User: The target is a histidine kinase domain-containing protein from the Terrabacteria group.

Target sequence: MEPTLFRIIQEAMNNARKHARAKNVEVAVAFQPHAVSAIVRDDGVGFDVAAAEGRLDSGRHLGMISMRERAELEKGRLEIRSQIGKGTEVRVSFEH

Starting nanobody, numbered sequentially: EVQLVESGGGLVQAGGSLRLSCVASGITLSKLLNAWYRQPPGNERDWVATIIQGYGLYADSVKGRFTVSRDNAKNTLYLQMNSLEPEDTATYYCWDWKNDIWGQGTLVTVSS

In silico complex, binder last:
């Protein structure tokens, strides 16, 4: 679980630096009795999530697939919210 | 100029302990994300541990034996390594996410 959480956080933070040209990145991690969760939020350029899932952007598409697969293998939940001009937010949680 | 300098490596017998230090100069270490990686001889660089807002995350092979911490006043990241095994032999690198920079590494050799 912890290696998976880190890899998702790392990918999201790398996307913020490499693709979004974000000036600010925020990371929050919450440990609770039955769950662990993280949010990675940036103020970068954003992107159209539906278009990226349509395999139009090989770099972003592959990164999103990797994060979703990593989360699913550990029965986690992954949410990606992004809008062009509005930055990107990645949320992931694992229950235990 | 910005750099990360690792120290504290050396030769240690199996079962022993070492504490690695990573001192940043020219920048303040991020309070968000810093990490330790290691490169065993002849192998690729592997993730070891990450500190996020004071919480540590660990690779399965080191969990329970290694502890990552940060002293913001000293601008220093630490890795406490206990119960060392020969498989822990590697060059250890620290990494700062904010500036995407690596240190030059410190060699740890664990003998049987």
């Amino acid at each position: 679980m912890e290696p998976t959480l880190f890899r998702i956080i790392q990918e999201a933070m790398n996307n913020a630096r490499k693709h979004a040209r974000a000036k600010n990145v925020e990371v929050a991690v919450a440990f609770q009795p039955h769950a662990v969760s993280a949010i990675v939020r940036d103020d970068g350029v954003g992107f159209d999530v539906a278009a990226a899932e349509g395999r139009l952007d090989s770099g972003r598409h592959l990164g999103m697939i990797s994060m979703r697969e990593r989360a699913e293998l550990e029965k986690g939940r992954l949410e990606i919210r992004s809008q062009i001009g509005k930055g990107t937010e990645v949320r992931v949680s694992f229950e235990h | 100029e910005v750099q990360l300098v690792e120290s504290g490596g050396g030769l240690v017998q199996a079962g022993g302990s070492l504490r690695l230090s990573c001192v940043a100069s020219g920048i303040t270490l991020s309070k968000l994300l810093n990490a330790w990686y290691r490169q065993p001889p002849g192998n690729e660089r592997d993730w070891v541990a990450t500190i996020i807002q004071g919480y540590g995350l660990y690779a399965d092979s080191v969990k329970g034996r290694f502890t990552v911490s940060r002293d913001n006043a000293k601008n220093t990241l630490y890795l406490q390594m206990n119960s060392l095994e020969p498989e822990d032999t590697a060059t250890y690198y620290c990494w700062d996410w904010k500036n995407d920079i690596w240190g030059q590494g410190t060699l740890v050799t664990v003998s049987s």

All structures and outcomes here are computed predictions, with no laboratory measurement behind them.

The first trial pairs T50S and I52V in the binder's CDR2. What happens?

Advisor: The pair ranks better and becomes the parent, the design that further mutations build on. S50 rests against target F6, as T50 does. I52 contacts target I9 and V29, whereas the shorter V52 contacts V27 and V29 on the target's strands. This trial alone cannot divide the credit.

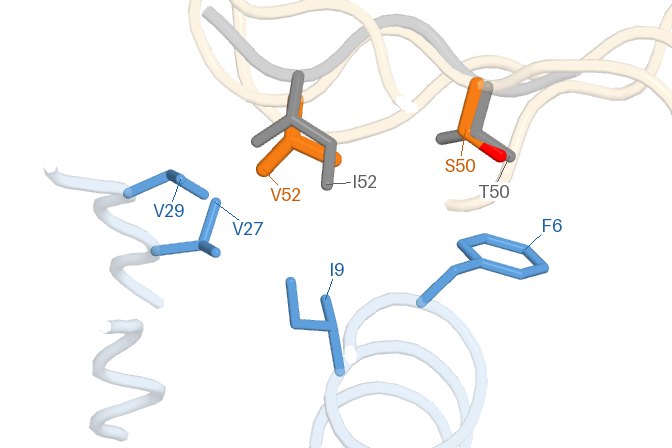
T50S and I52V near target F6, I9, V27 and V29, with old side chains gray, new ones orange and target residues blue. Dashes in these pictures mark polar contacts in a single prediction; the discussion ignores those that don't recur across predictions.

User: What about Y55D in CDR2 with D100N in CDR3?

Advisor: This ranks far worse, and the model finds no reliable binding arrangement. In the parent, Y55 lies against target V29 and F31, and D100 forms a salt bridge with target R17. Putting a charge beside hydrophobic residues could hurt, as could neutralizing the partner of R17.

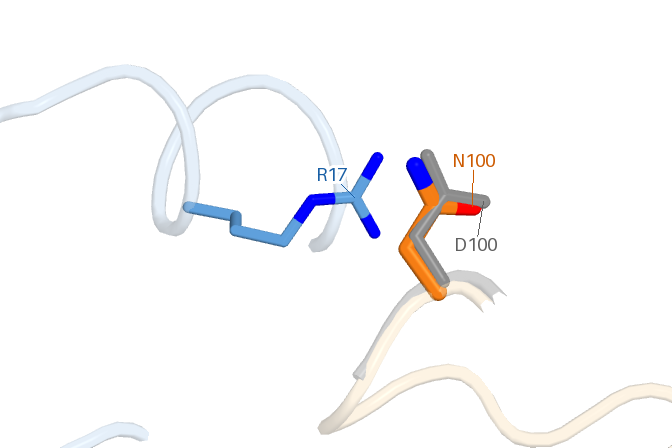
D100N beside target R17, overlaid on the parent's pose.

User: And Y55A?

Advisor: It is expected to enhance affinity and joins the parent. A55 keeps the contact with target V29 and gives up F31. The aromatic ring appears dispensable, though the contacts do not explain the gain.

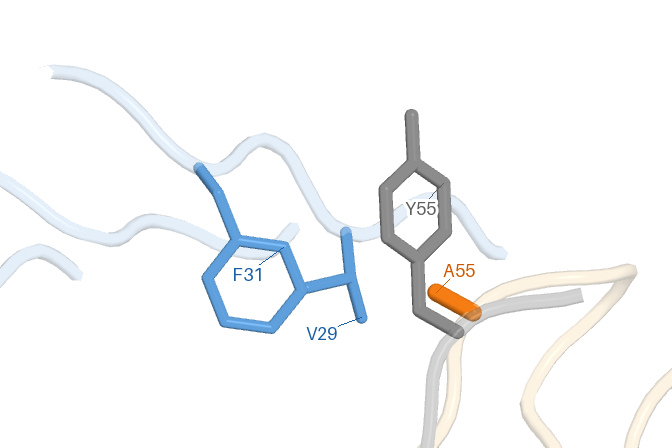
Y55A with target V29 and F31.

User: How does L57N in CDR2 fare?

Advisor: Far worse than the parent, with no dependable pose. L57 nestles among target E2, L5 and F6 on a helix and F31 on a strand. A polar amide probably suits this largely hydrophobic patch poorly.

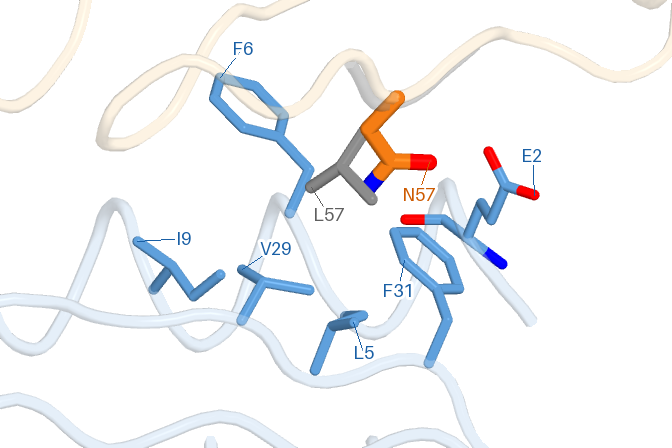
L57N overlaid on the parent's pose, near target E2, L5, F6, I9, V29 and F31.

User: What does L57T do?

Advisor: It also ranks far worse, leaving the binder's placement uncertain. Threonine is shorter and partly polar, so it likely cannot span target L5, F6 and F31 as leucine does.

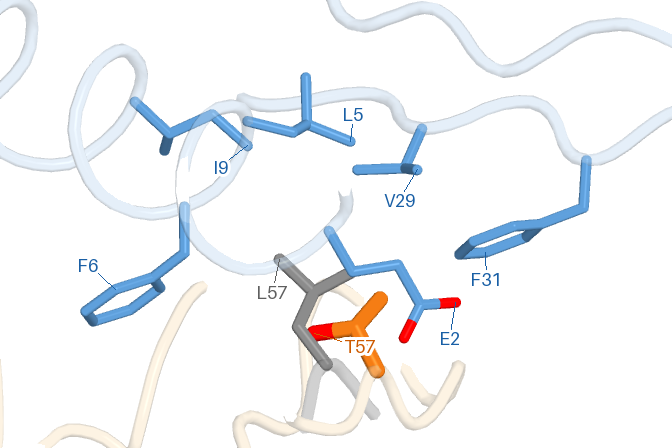
L57T among target E2, L5, F6, I9, V29 and F31.

User: What about W97S in CDR3?

Advisor: The mutation is expected to reduce affinity sharply, and no convincing complex emerges. W97 lies against target M13, R17 and V25. It hydrogen-bonds to N14 and the backbone of M13, while its own backbone bonds to R17. Serine presumably cannot replace the broad ring that supports this network.

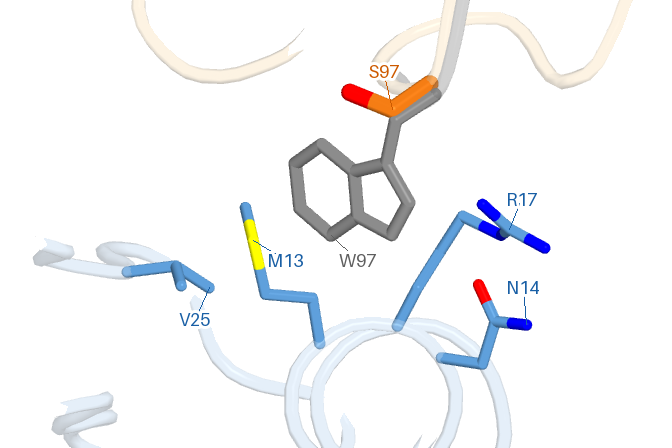
W97S overlaid on the parent's pose, near target M13, N14, R17 and V25.

User: And Y58I in CDR2?

Advisor: It ranks worse. The hydrogen bond to target E2 survives, since it comes from the binder's backbone. Nearby, binder K63 stops resting against E2 and binder D60 picks up target P3. That shift suggests tyrosine helps position its neighbors.

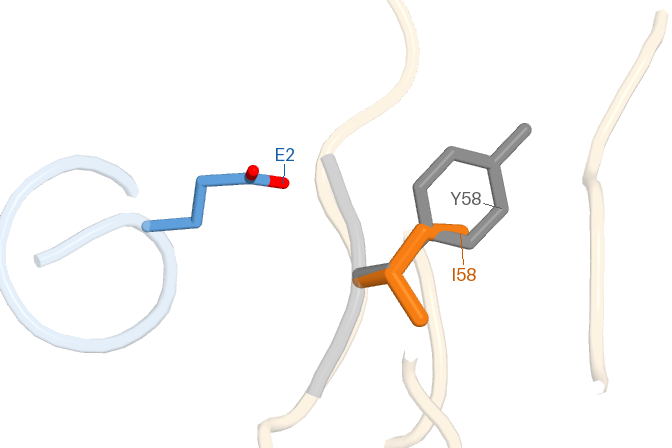
Y58I beside target E2.

User: What happens with the reversion S50T?

Advisor: The design ranks worse, so S50 stays. Both residues touch target F6, but with threonine, binder Y37 in the framework loses its hydrogen bond to target Q10, and binder D100 packs less against target R17. The extra methyl group may nudge the binder out of place.

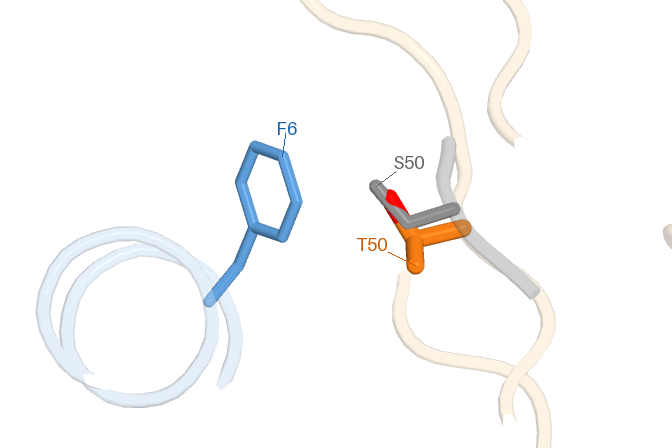
S50T against target F6.

User: How about A55L?

Advisor: The ranking is about the same, and the parent keeps A55. Leucine reaches target F31 as well as V29, and binder W47 gains contact with target E2. More contact does not automatically raise predicted affinity.

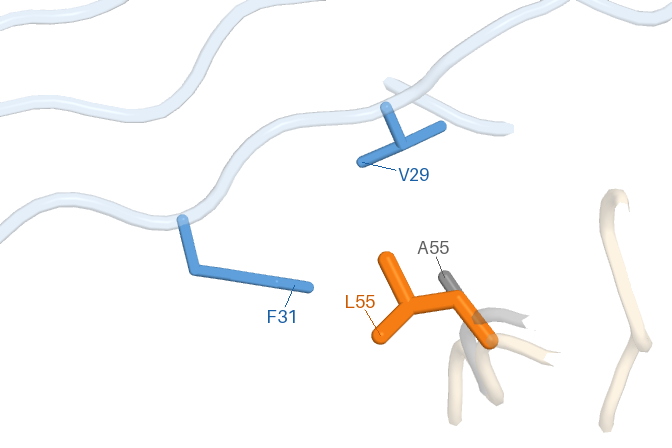
A55L with target V29 and F31.

User: What does W95T in CDR3 do?

Advisor: It ranks far worse. W95 only grazes target Q10, and T95 has no consistent target contact. However, binder W97 loses its hydrogen bonds to target N14 and R17, and binder D100 loses packing against R17. W95 probably braces the loop so these residues can reach their partners.

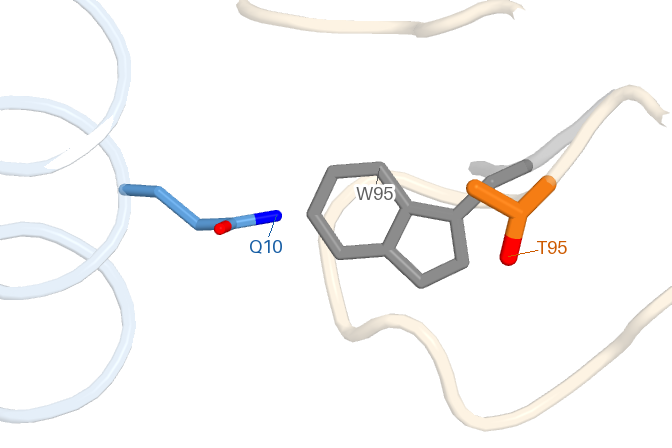
W95T near target Q10.

User: And the reversion V52I?

Advisor: Predicted affinity is essentially unchanged, so V52 remains. Isoleucine adds target I9 to the contacts with V27 and V29. Either branched hydrophobic residue seems to fit, which points to T50S as the likelier source of the first trial's gain.

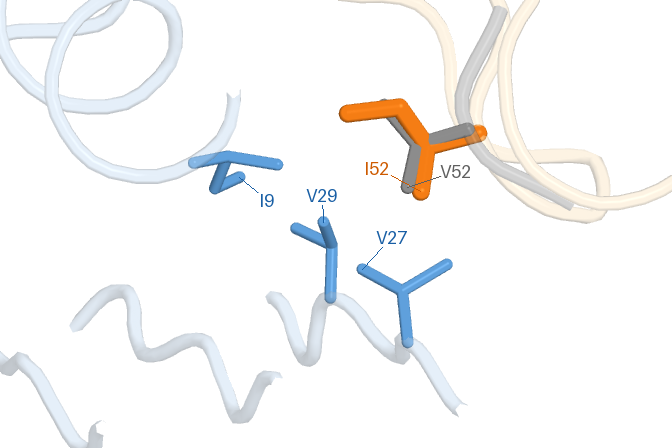
V52I with target I9, V27 and V29.

User: How does L57M compare?

Advisor: It ranks worse than the parent. Methionine keeps target L5 and F6 and reaches I9, but loses E2 and F31. A hydrophobic chain retains a defined pose where asparagine and threonine do not, yet leucine's branched shape seems to fit more closely.

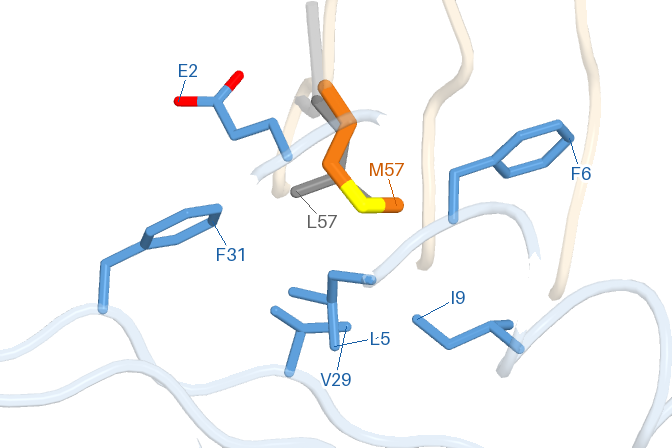
L57M among target E2, L5, F6, I9, V29 and F31.

User: What about A55F together with D100E?

Advisor: Together they are expected to reduce affinity. F55 adds target F31 to the V29 contact, and E100 preserves the salt bridge with target R17, but binder Y37 loses its hydrogen bond to target Q10. Either larger side chain might shift the binder, and the trial does not separate them.

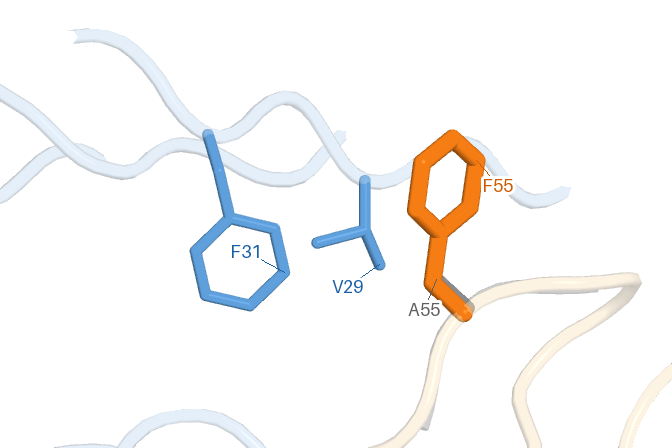
A55F with target V29 and F31.

User: And Q53N in CDR2?

Advisor: This ranks better and becomes the new parent. Like glutamine, N53 touches target V27 and hydrogen-bonds to its backbone. Binder V52 gains target I9 and binder W47 gains target E2, although binder W97 loses its bond to target N14. The shorter amide may draw CDR2 closer to the target.

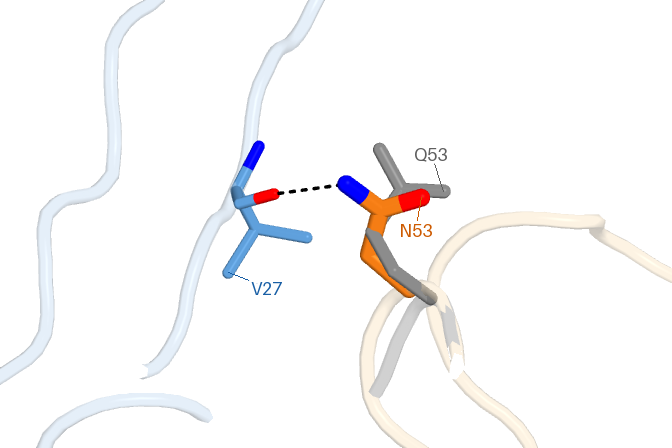
Q53N beside target V27.

User: What happens with N53Y and A59T, both in CDR2?

Advisor: The pair ranks far worse. Y53 merely brushes target V27, without the backbone hydrogen bond, while T59, like A59, hardly reaches target P3. Binder L57 loses target L5, though binder W97 regains its bond to target N14. Losing the amide is a plausible cause, but A59T may contribute.

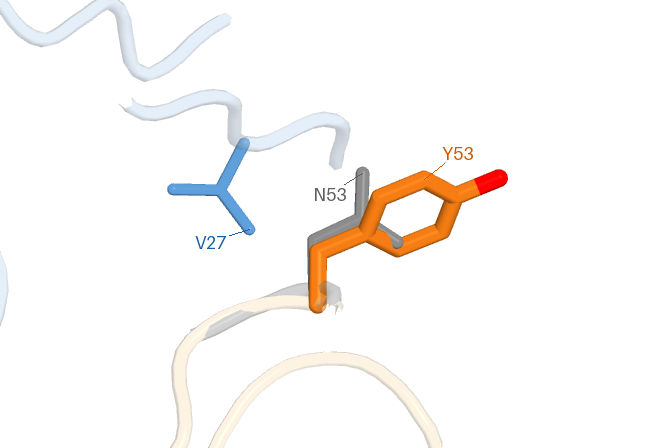
N53Y beside target V27.

User: How about L33V in CDR1?

Advisor: It is expected to reduce affinity. V33 keeps target M13 and adds F6, and binder V52 also gains F6. But binder D100 loses its salt bridge and packing with target R17, and binder W97 trades its bond to the M13 backbone for one to target N14. The shorter side chain may resettle the binder at CDR3's expense.

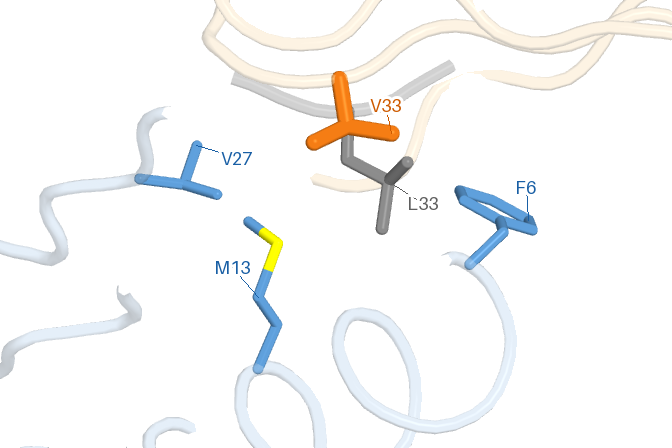
L33V with target F6, M13 and V27.

User: And N34T in CDR1?

Advisor: It ranks about level with the parent and is not kept. Neither residue makes lasting contact with the target. Binder W97 regains its hydrogen bond to target N14, a bond that does not track the ranking across these trials.

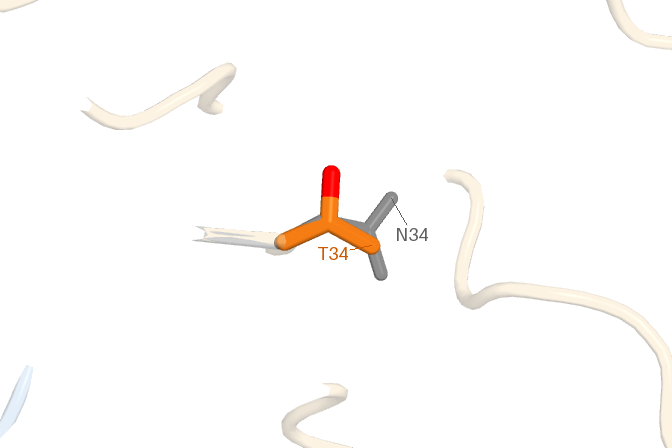
N34T, with no target residue close enough to draw.

User: What does D100T do?

Advisor: It ranks worse. Threonine still touches target R17 but, being uncharged, cannot form the salt bridge. This single mutation suggests that the negative charge itself matters.

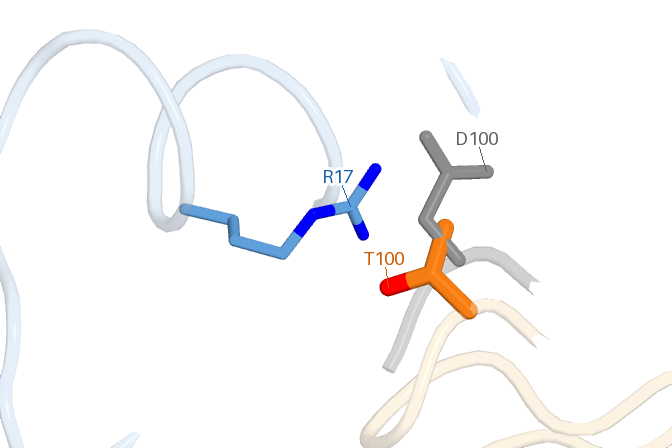
D100T beside target R17.

User: And L57A?

Advisor: Predicted affinity falls steeply, and the model cannot place the binder with confidence. A methyl group likely leaves empty the space leucine fills among target E2, L5, F6 and F31. Polarity alone therefore seems insufficient to explain this position's sensitivity, and size appears to matter too.

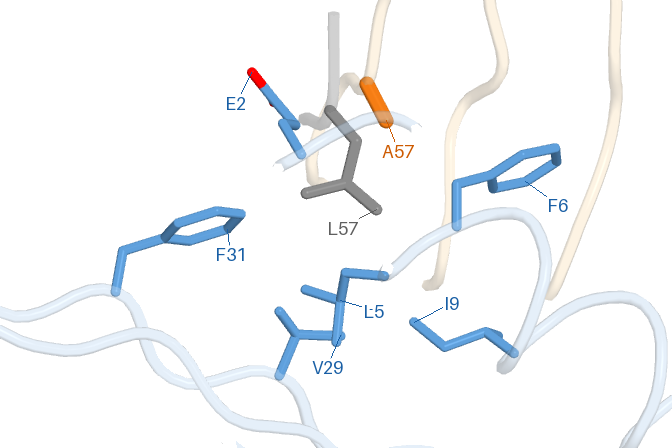
L57A among target E2, L5, F6, I9, V29 and F31.

User: Which design is best overall?

Advisor: The parent carrying T50S, I52V, Q53N and Y55A. It ranks far better than the starting nanobody, and its interface is predicted with confidence.

Final sequence: EVQLVESGGGLVQAGGSLRLSCVASGITLSKLLNAWYRQPPGNERDWVASIVNGAGLYADSVKGRFTVSRDNAKNTLYLQMNSLEPEDTATYYCWDWKNDIWGQGTLVTVSS

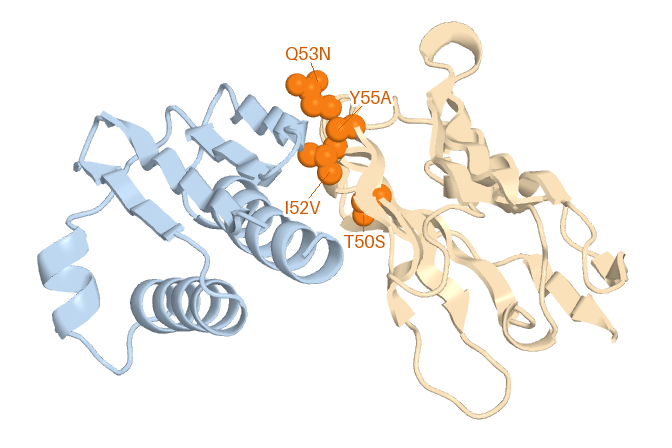
The final complex, with the target pale blue, the binder pale orange and side chains that differ from the start as orange spheres.

User: What does this target want from a binder?

Advisor: The predictions favor hydrophobic anchors in two regions. Binder L57 fills the patch around target L5, F6 and F31, where smaller, polar and unbranched replacements all rank worse. Binder W97 covers target M13, R17 and V25, apparently braced by W95, with binder L32 and L33 also resting on M13.

Around these anchors, they favor well-placed polar groups: an acidic side chain at binder position 100 for target R17, and a short amide at 53 for the backbone of target V27. Binder Y37 bonds to target Q10, while binder K63 and the backbone of Y58 hold target E2.

Elsewhere in CDR2, modest size does well: serine at 50, valine or isoleucine at 52, and alanine or leucine rather than tyrosine at 55. The predictions argue against shrinking either CDR3 tryptophan or L33, swapping Y58 for isoleucine, removing the charge at 100, or adding bulk merely to gain contacts.